# Fitting a nanobody to a mitochondrial cardiolipin hydrolase

A surface that mixes oily side chains with acidic ones poses a chemical problem: a binder must shield the first from water without leaving the second buried and unpaired. This site on the mitochondrial cardiolipin hydrolase of Panheteroptera is such a surface, built from an aspartate-rich helix and neighboring strands and loops.

The target sequence, possibly a single domain, is: MCYKVDCPYRKLRYLLDILDSCEQTLDVCIHLLTSVEIANSIVGAHKRGARVRVICDNEMSTNKGSQVRYIYENGVEVRIPLLNYHMHSKIAIVDGKKVMTGSVNWTVQGMYGNWDNLVVTSQKDIVQDAMDTFNYIWDDPLTSKFL

The starting nanobody is: QVQLVESGGGLVQAGGSLRLSCAVSGRTSGIGAMGWFRQAPGKEREFVAGISRSGRISYVADSAKGRFTISRDNAKNSVYLQMDSLKPEDTALYYCAARVFFFGLYRLDESEIDYWGQGTQVTVSS

The two are predicted to dock like this:
């Protein structure tokens, strides 16, 4: 990874640093994930003993290049909403205290192309709303375990 | 299937108040953010207000900021729009809208709405 100011990997490094900072819990809801680096950070949190939960879009979870199978096979709990809608969320909740979100899919193209909005906040109302929403979807009867 | 049913519309004098209600029925599983859009005669439908699943985060369009308040009662599966200081330009058909599995966006995009109500008419006379 390059750490220079004008490096094309700067957005990816920042995202990875936040995920790698996870100590207790990591809750991820993502539309499409093909980045091996992001997948490894998610698995790494699990291997460090954090409770890691991943919700992924039903159709995108089996998309070519998706890392969801890899994450699941490394012991991370993965669930898929079975409603007739695409899940377009791009969010991570770190330790129930920090929310990371943005308009960019967690893909190789998204990380190297447009330097779009990546928002990180610890504002209590925003974090609590994200946690409530994640748990609501996670516990929904139509959110199925990944197999 | 999810159904959204609006009520509370009607005729009111400028400066008056109305409270719109949107009842959610059917399979409510997965319903996240909800909000209100409106369509005045001859105009495109526009966002009015939105509220997150938890009710903690809400947004009101600039044209209604300070006059309209959105709230939510998940125990009753209902969303409310309190409209104060009404103006003739608020005259429109008001639609309830719902989005499934929606995080953290502060404004609902019309193209991403999963369920629409049939609308309730609000008419503000001068």
């Amino acid at each position: 990874m390059c750490y220079k100011v004008d490096c094309p990997y700067r957005k990816l490094r920042y995202l990875l640093d936040i995920l790698d900072s996870c100590e207790q819990t990591l809750d991820v809801c993502i539309h499409l994930l093909t980045s091996v680096e992001i997948a490894n950070s998610i698995v790494g949190a699990h291997k460090r003993g954090a409770r890691v939960r991943v919700i992924c879009d039903n159709e995108m979870s089996t998309n070519k290049g998706s890392q969801v199978r890899y994450i699941y096979e490394n012991g991370v709990e993965v669930r898929i909403p079975l409603l007739n809608y695409h899940m377009h969320s791009k969010i991570a909740i770190v330790d129930g205290k920090k929310v990371m979100t943005g308009s960019v899919n967690w893909t190789v193209q998204g990380m190297y192309g447009n330097w779009d909005n990546l928002v990180v906040t610890s504002q209590k109302d925003i974090v609590q709303d994200a946690m409530d929403t994640f748990n609501y979807i996670w516990d929904d009867p139509l959110t199925s375990k990944f197999l | 299937q999810v159904q959204l049913v609006e009520s509370g519309g009607g005729l009111v004098q400028a400066g008056g108040s109305l409270r719109l209600s949107c009842a959610v029925s059917g399979r409510t599983s997965g319903i996240g953010a909800m909000g209100w859009f409106r369509q005045a005669p001859g105009k495109e439908r526009e966002f009015v207000a939105g509220i997150s699943r938890s009710g903690r985060i809400s947004y009101v369009a600039d044209s209604a900021k300070g006059r309209f308040t959105i709230s939510r009662d998940n125990a009753k599966n209902s969303v409310y729009l309190q409209m104060d200081s009404l103006k003739p330009e608020d005259t429109a058909l008001y639609y309830c809208a719902a989005r499934v599995f929606f995080f953290g966006l502060y404004r609902l995009d019309e193209s991403e709405i999963d369920y629409w109500g049939q609308g309730t008419q609000v008419t503000v006379s001068s």

Every structure here, like every gain, loss or tie, is computed rather than measured. Numbering runs sequentially along each chain and follows no antibody scheme. Each variant is made from the parent sequence, meaning the best design so far, and compared with it.

## The binder loops along the target helix

Is predicted binding worse or better with I31V and F102H? Neither; it is about the same, and the parent sequence stays. Binder position 31 in CDR1 only grazes target Tyr136 with either side chain. In CDR3, Phe102 brushes target Thr133, while His102 brushes Thr133 and Ser89. Such marginal contacts probably leave little to lose.

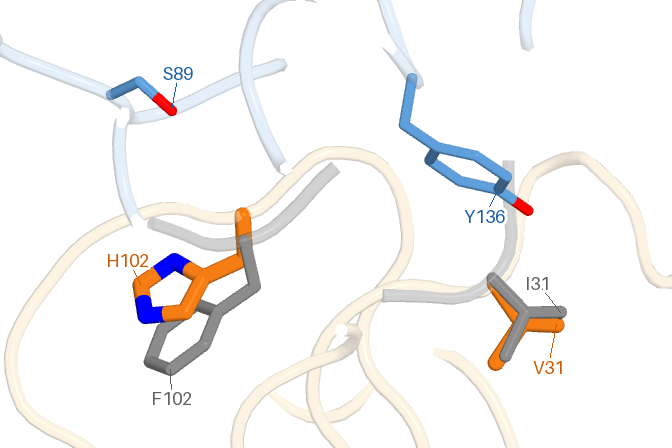
F102H and I31V are shown near target Ser89 and Tyr136, with old side chains gray, new ones orange and target residues blue. These views use one predicted model apiece and draw its polar contacts as dashes; the description keeps to bonds found in a majority of the models.

Does the variant with T28G and F103L at least match the parent sequence? No, it is predicted to fall short. Binder Thr28 makes a backbone hydrogen bond to target Tyr136, and Phe103 fills a largely nonpolar pocket lined by target Cys29, Ser89, Ile91, Ala130, Thr133, Phe134 and Ile137. The variant has no reliable pose. Leucine may underfill the pocket, and glycine may loosen CDR1.

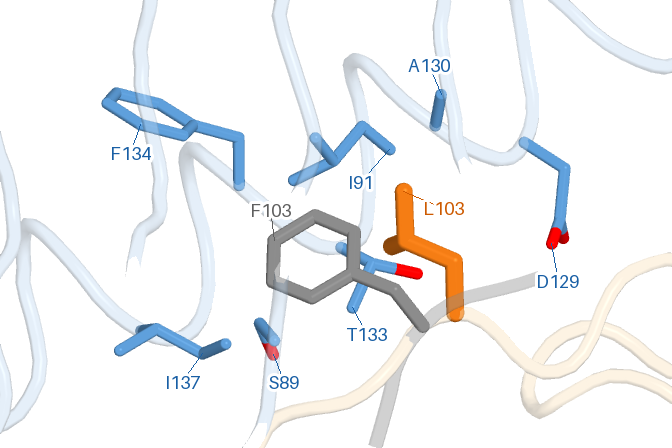
F103L is shown among target Ile91, Thr133, Phe134 and Ile137.

What do S29Y, F102E, F103E and Y106V do to the modelled strength of the complex? They weaken it greatly, leaving no dependable pose. In the parent sequence, Ser29 hydrogen-bonds to target Asp140 and Tyr106 has no lasting contact. A plausible cost is that Glu103 offers a charge to the oily pocket, while both glutamates would approach an acidic helix.

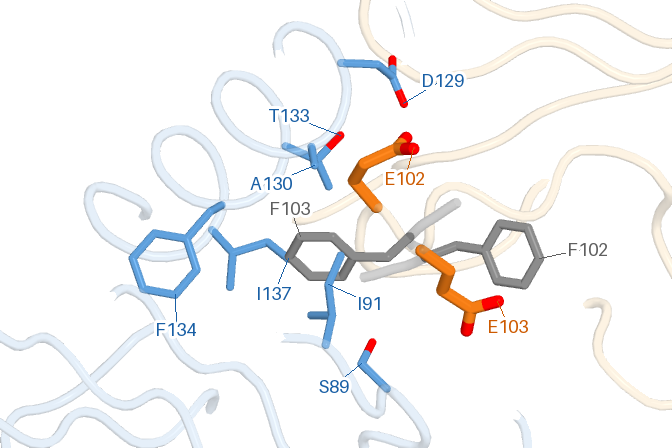
F103E and F102E are laid onto the parent's pose near target Ile91, Asp129 and Phe134.

Would the variant with S29K, S52D, R53T and S54K be preferred for engaging the target? No, the parent sequence is predicted to bind better. Its CDR2 residues Ser52 and Ser54 hydrogen-bond to target Asp129, and its Arg53 rests against target Tyr136. The variant cannot be placed with confidence. Binder Asp52 might repel target Asp129, and the lysines may be too long to replace the serines' bonds.

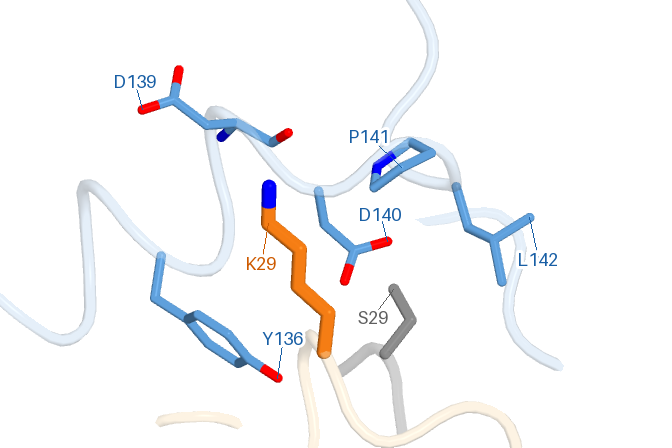
S29K is laid onto the parent's pose beside target Tyr136, Asp139 and Asp140.

Is the variant with R56V and F103K a stronger binder? No, it is predicted to be far weaker, and its pose is uncertain. Binder Arg56 lies along target Gln128 and Asp129 and forms a salt bridge with Asp132, which valine cannot do. Lys103 would also bring a charge to the nonpolar pocket, so either swap could be costly.

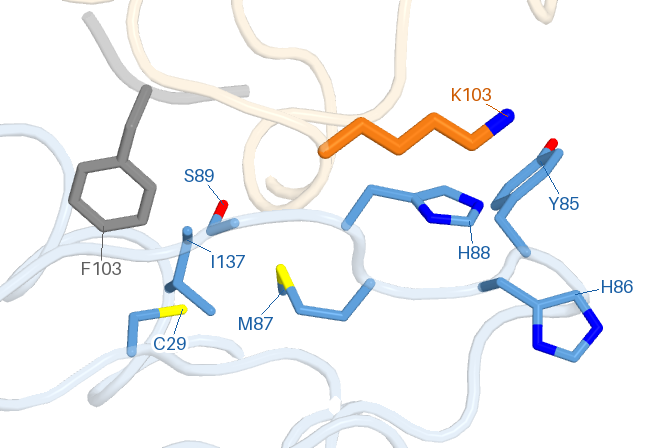
F103K is laid onto the parent's pose near target Cys29, Met87, Ser89 and Ile137.

Is computed binding worse or better with V100I and F103P? Far worse, with no trustworthy pose. Binder Val100 sits against target Tyr85, and isoleucine adds only one carbon. Proline is the likelier problem, since it removes the aromatic ring at 103 and constrains the CDR3 backbone.

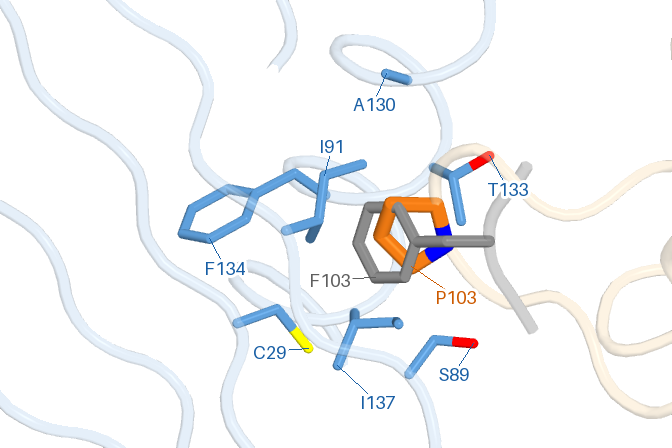
F103P is shown with target Cys29, Ile91, Phe134 and Ile137.

If the parent sequence sets the bar, does the variant with R56W and F103Y clear it? No, its predicted binding falls far short, and no clear pose emerges. Tryptophan cannot keep the salt bridge to target Asp132. Tyrosine keeps the ring at binder position 103, but its hydroxyl may find neither room nor a partner in the pocket.

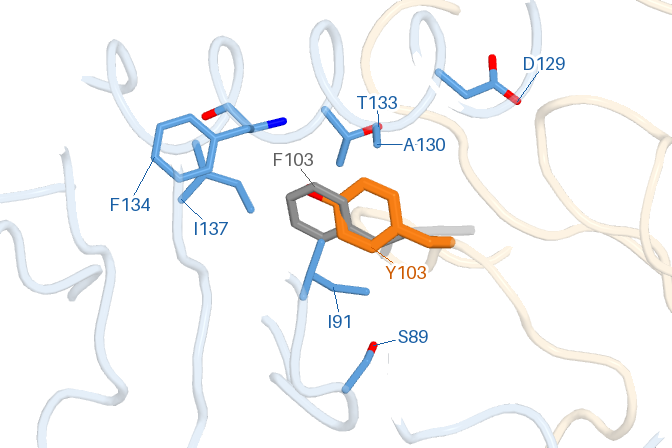
F103Y is shown with target Ser89, Ile91, Ala130 and Phe134.

## CDR1 and the target loops

What do S29L and F102H do to the strength of the complex? They are predicted to strengthen it, and both enter the parent sequence. Binder position 29 trades its hydrogen bond to target Asp140 for packing against Leu83, Ile137, Asp140 and Leu142. Binder His102 only skims target Tyr85, His86, His88 and Ser89.

The pose also shifts. Binder Arg27 gains a hydrogen bond to the backbone of target Leu82, while binder Gly30 loses its bond to target Tyr136 and binder Ile57 leaves target Asp125. Since the earlier variant containing F102H changes little, leucine covering a nonpolar patch is the likelier source of the gain, though it is never tested alone.

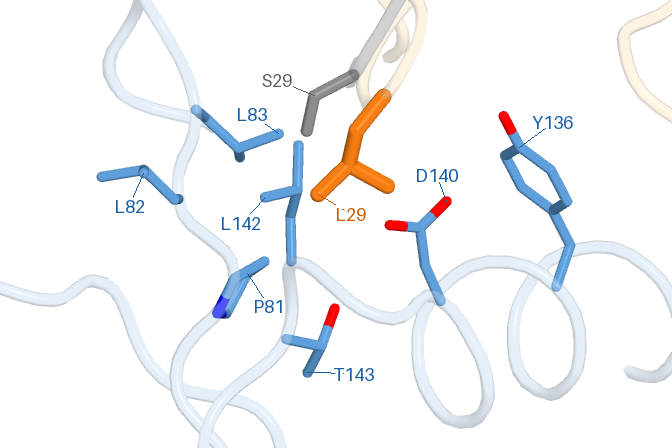
S29L is shown near target Leu83, Asp140 and Leu142, with the old binder laid onto the new pose.

## CDR2, CDR3 and the pocket rim

Would the variant with T28V, R53E, F103G and L105P be preferred? No, the parent sequence is expected to bind far better. There, binder Thr28 and Leu105 make little or no contact, while Arg53 lies against target Thr133 and Tyr136 and hydrogen-bonds to the latter. The variant lacks a credible pose. Gly103 would leave the pocket empty, Glu53 adds negative charge near the acidic helix, and Pro105 may distort CDR3.

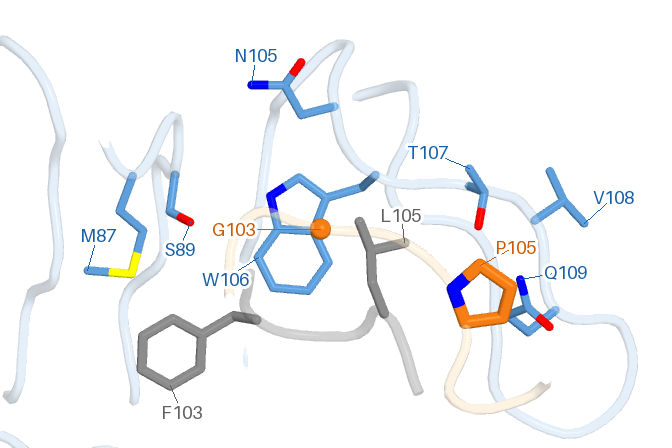
F103G and L105P are laid onto the parent's pose near target Met87, Ser89 and Trp106.

Do S52P, S54G, R56L and F103L make a stronger binder? No, the prediction is a far weaker one, with an unresolved pose. The swaps remove both hydroxyls that bond to target Asp129, the charge that pairs with target Asp132, and the pocket-filling ring. The drop exceeds that of the earlier F103L variant, hinting that CDR2's polar contacts matter, although the parent sequences differ.

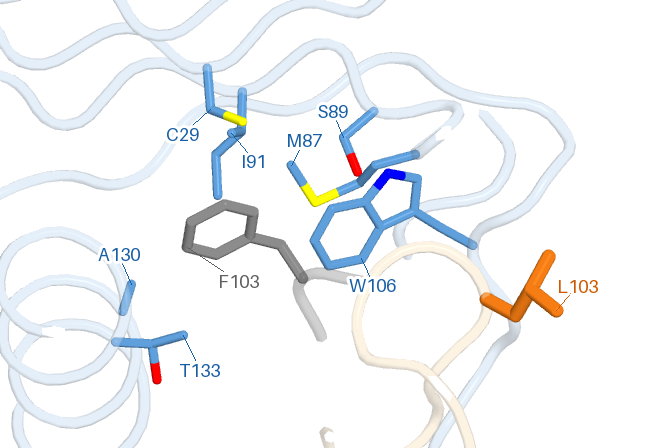
F103L is laid onto the parent's pose among target Cys29, Met87, Ile91 and Thr133.

Is predicted binding worse or better with R53L and F101K? Far better, and both swaps are carried forward. Binder Leu53 still leans on target Tyr136, but without arginine's hydrogen bond or its contact with Thr133. Binder Phe101 has a backbone hydrogen bond to target Tyr85 and touches Met87, Thr133 and Ile137, whereas Lys101 holds no steady contact.

Elsewhere, binder Ser54 now meets target Asp132, and binder His102 meets target Ile137. The loops may settle more comfortably, but the contacts do not explain so large a gain, and neither swap can take the credit alone.

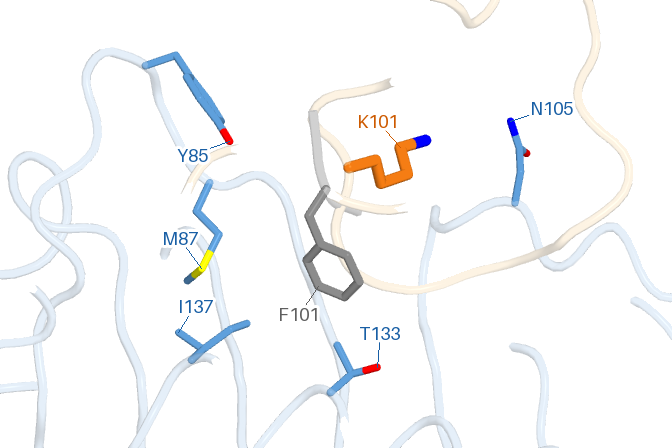
F101K is shown with target Tyr85, Met87, Thr133 and Ile137.

## CDR1 and CDR3 around target Tyr85

Is the variant with I31V, R99E, Y106F and R107S at least as good as the parent sequence? Yes, it surpasses it in predicted binding, and all four swaps are kept. Binder position 31 grazes target Tyr85 before and after, and positions 99, 106 and 107 have no persistent contact in either design. The contacts offer no explanation, though an effect on CDR3's shape or charge is possible.

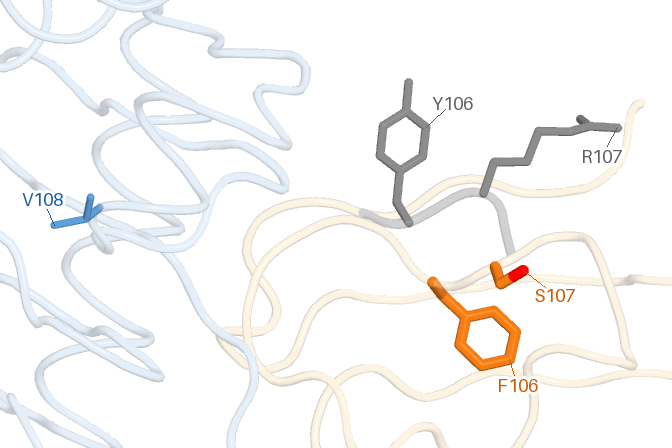
Y106F and R107S are shown with target Val108.

What do L29F, V100H, F103P and D109R do to the computed strength of the complex? They weaken it sharply, and the pose becomes unreliable. In the parent sequence, Leu29 covers its patch, now including target Pro81, while Val100 has both packing and a backbone hydrogen bond with target Tyr85. Binder Asp109 has no steady partner. Larger rings at 29 and 100 may fit poorly, and Pro103 probably underfills the pocket.

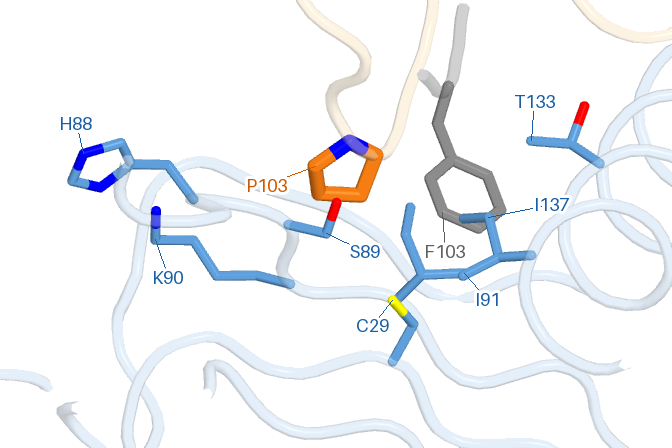
F103P is laid onto the parent's pose near target Cys29, Ser89, Ile91 and Thr133.

Would a variant with just V100H and F103P be preferred? No, the parent sequence is predicted to bind far better. Binder His100 stays against target Tyr85 but loses the backbone bond. Binder Pro103 reaches target Ile91, Thr133, Phe134 and Ile137, but no longer Cys29, Ser89 or Ala130. Binder Arg27 also loses a hydrogen bond to target Asn84, and binder His102 leaves target Ile137. This fits a partly emptied pocket, though both swaps may contribute.

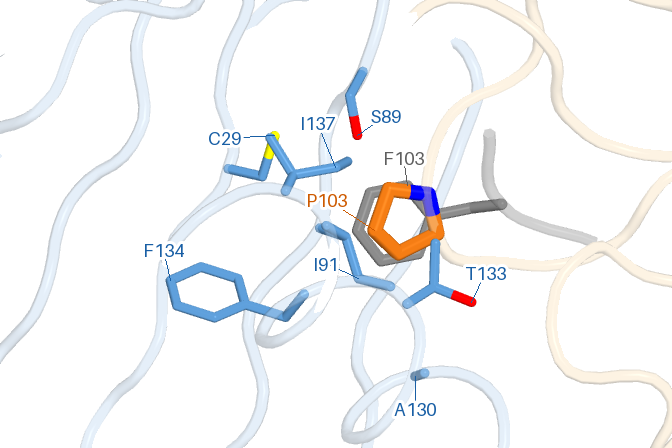
F103P is shown among target Cys29, Ser89, Ile91, Ala130 and Phe134.

Is the variant with L29Y and R56H a stronger binder? No, it is predicted to be far weaker. Binder Tyr29 gains contact with target Tyr136 and a hydrogen bond to Thr143, but gives up Pro81 and Leu142. Binder His56 replaces the salt bridge to target Asp132 with a hydrogen bond. Binder Ile57 regains target Asp125, while binder Arg27 loses target Asn84. The new bonds apparently do not repay the lost packing and charge pairing.

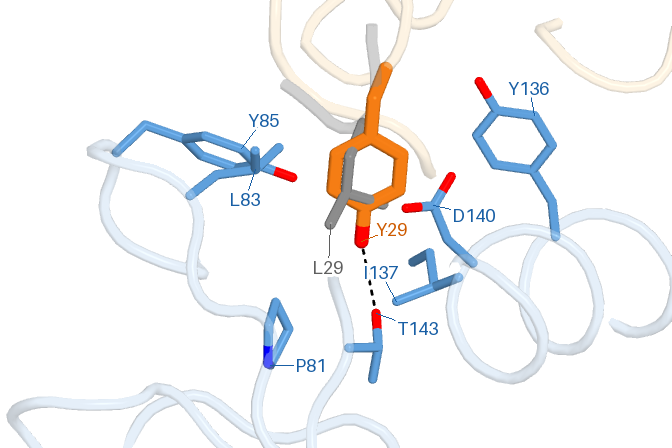
L29Y is shown with target Pro81, Leu83, Tyr136 and Thr143.

## The whole interface

The best design carries S29L, I31V, R53L, R99E, F101K, F102H, Y106F and R107S. Its interface is modelled with confidence, and it is predicted to bind far better than the starting nanobody.

Its sequence is: QVQLVESGGGLVQAGGSLRLSCAVSGRTLGVGAMGWFRQAPGKEREFVAGISLSGRISYVADSAKGRFTISRDNAKNSVYLQMDSLKPEDTALYYCAAEVKHFGLFSLDESEIDYWGQGTQVTVSS

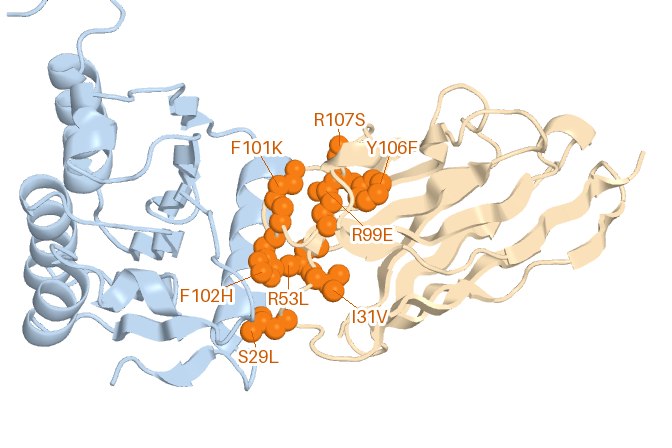
The final complex is shown with the target pale blue, the binder pale orange and side chains that differ from the start as orange spheres.

The predictions favor phenylalanine at binder position 103, in the pocket between the target's helix and strands. Every variant replacing it fares worse, though always alongside other swaps. They also favor leucine at 29, on the patch around target Leu83 and Leu142, and the retention of Val100 against target Tyr85.

Along the acidic helix, the favored binder keeps small hydrogen-bond donors, Ser52 and Ser54, for target Asp129, and positively charged Arg56 for target Asp132. Binder Leu53 and Lys101 are favored as a pair, and the swaps at 31, 99, 106 and 107 as a group. The predictions argue against smaller, charged or hydroxyl-bearing residues at 103, aromatic rings at 29, and swaps that leave target Asp129 and Asp132 without their partners.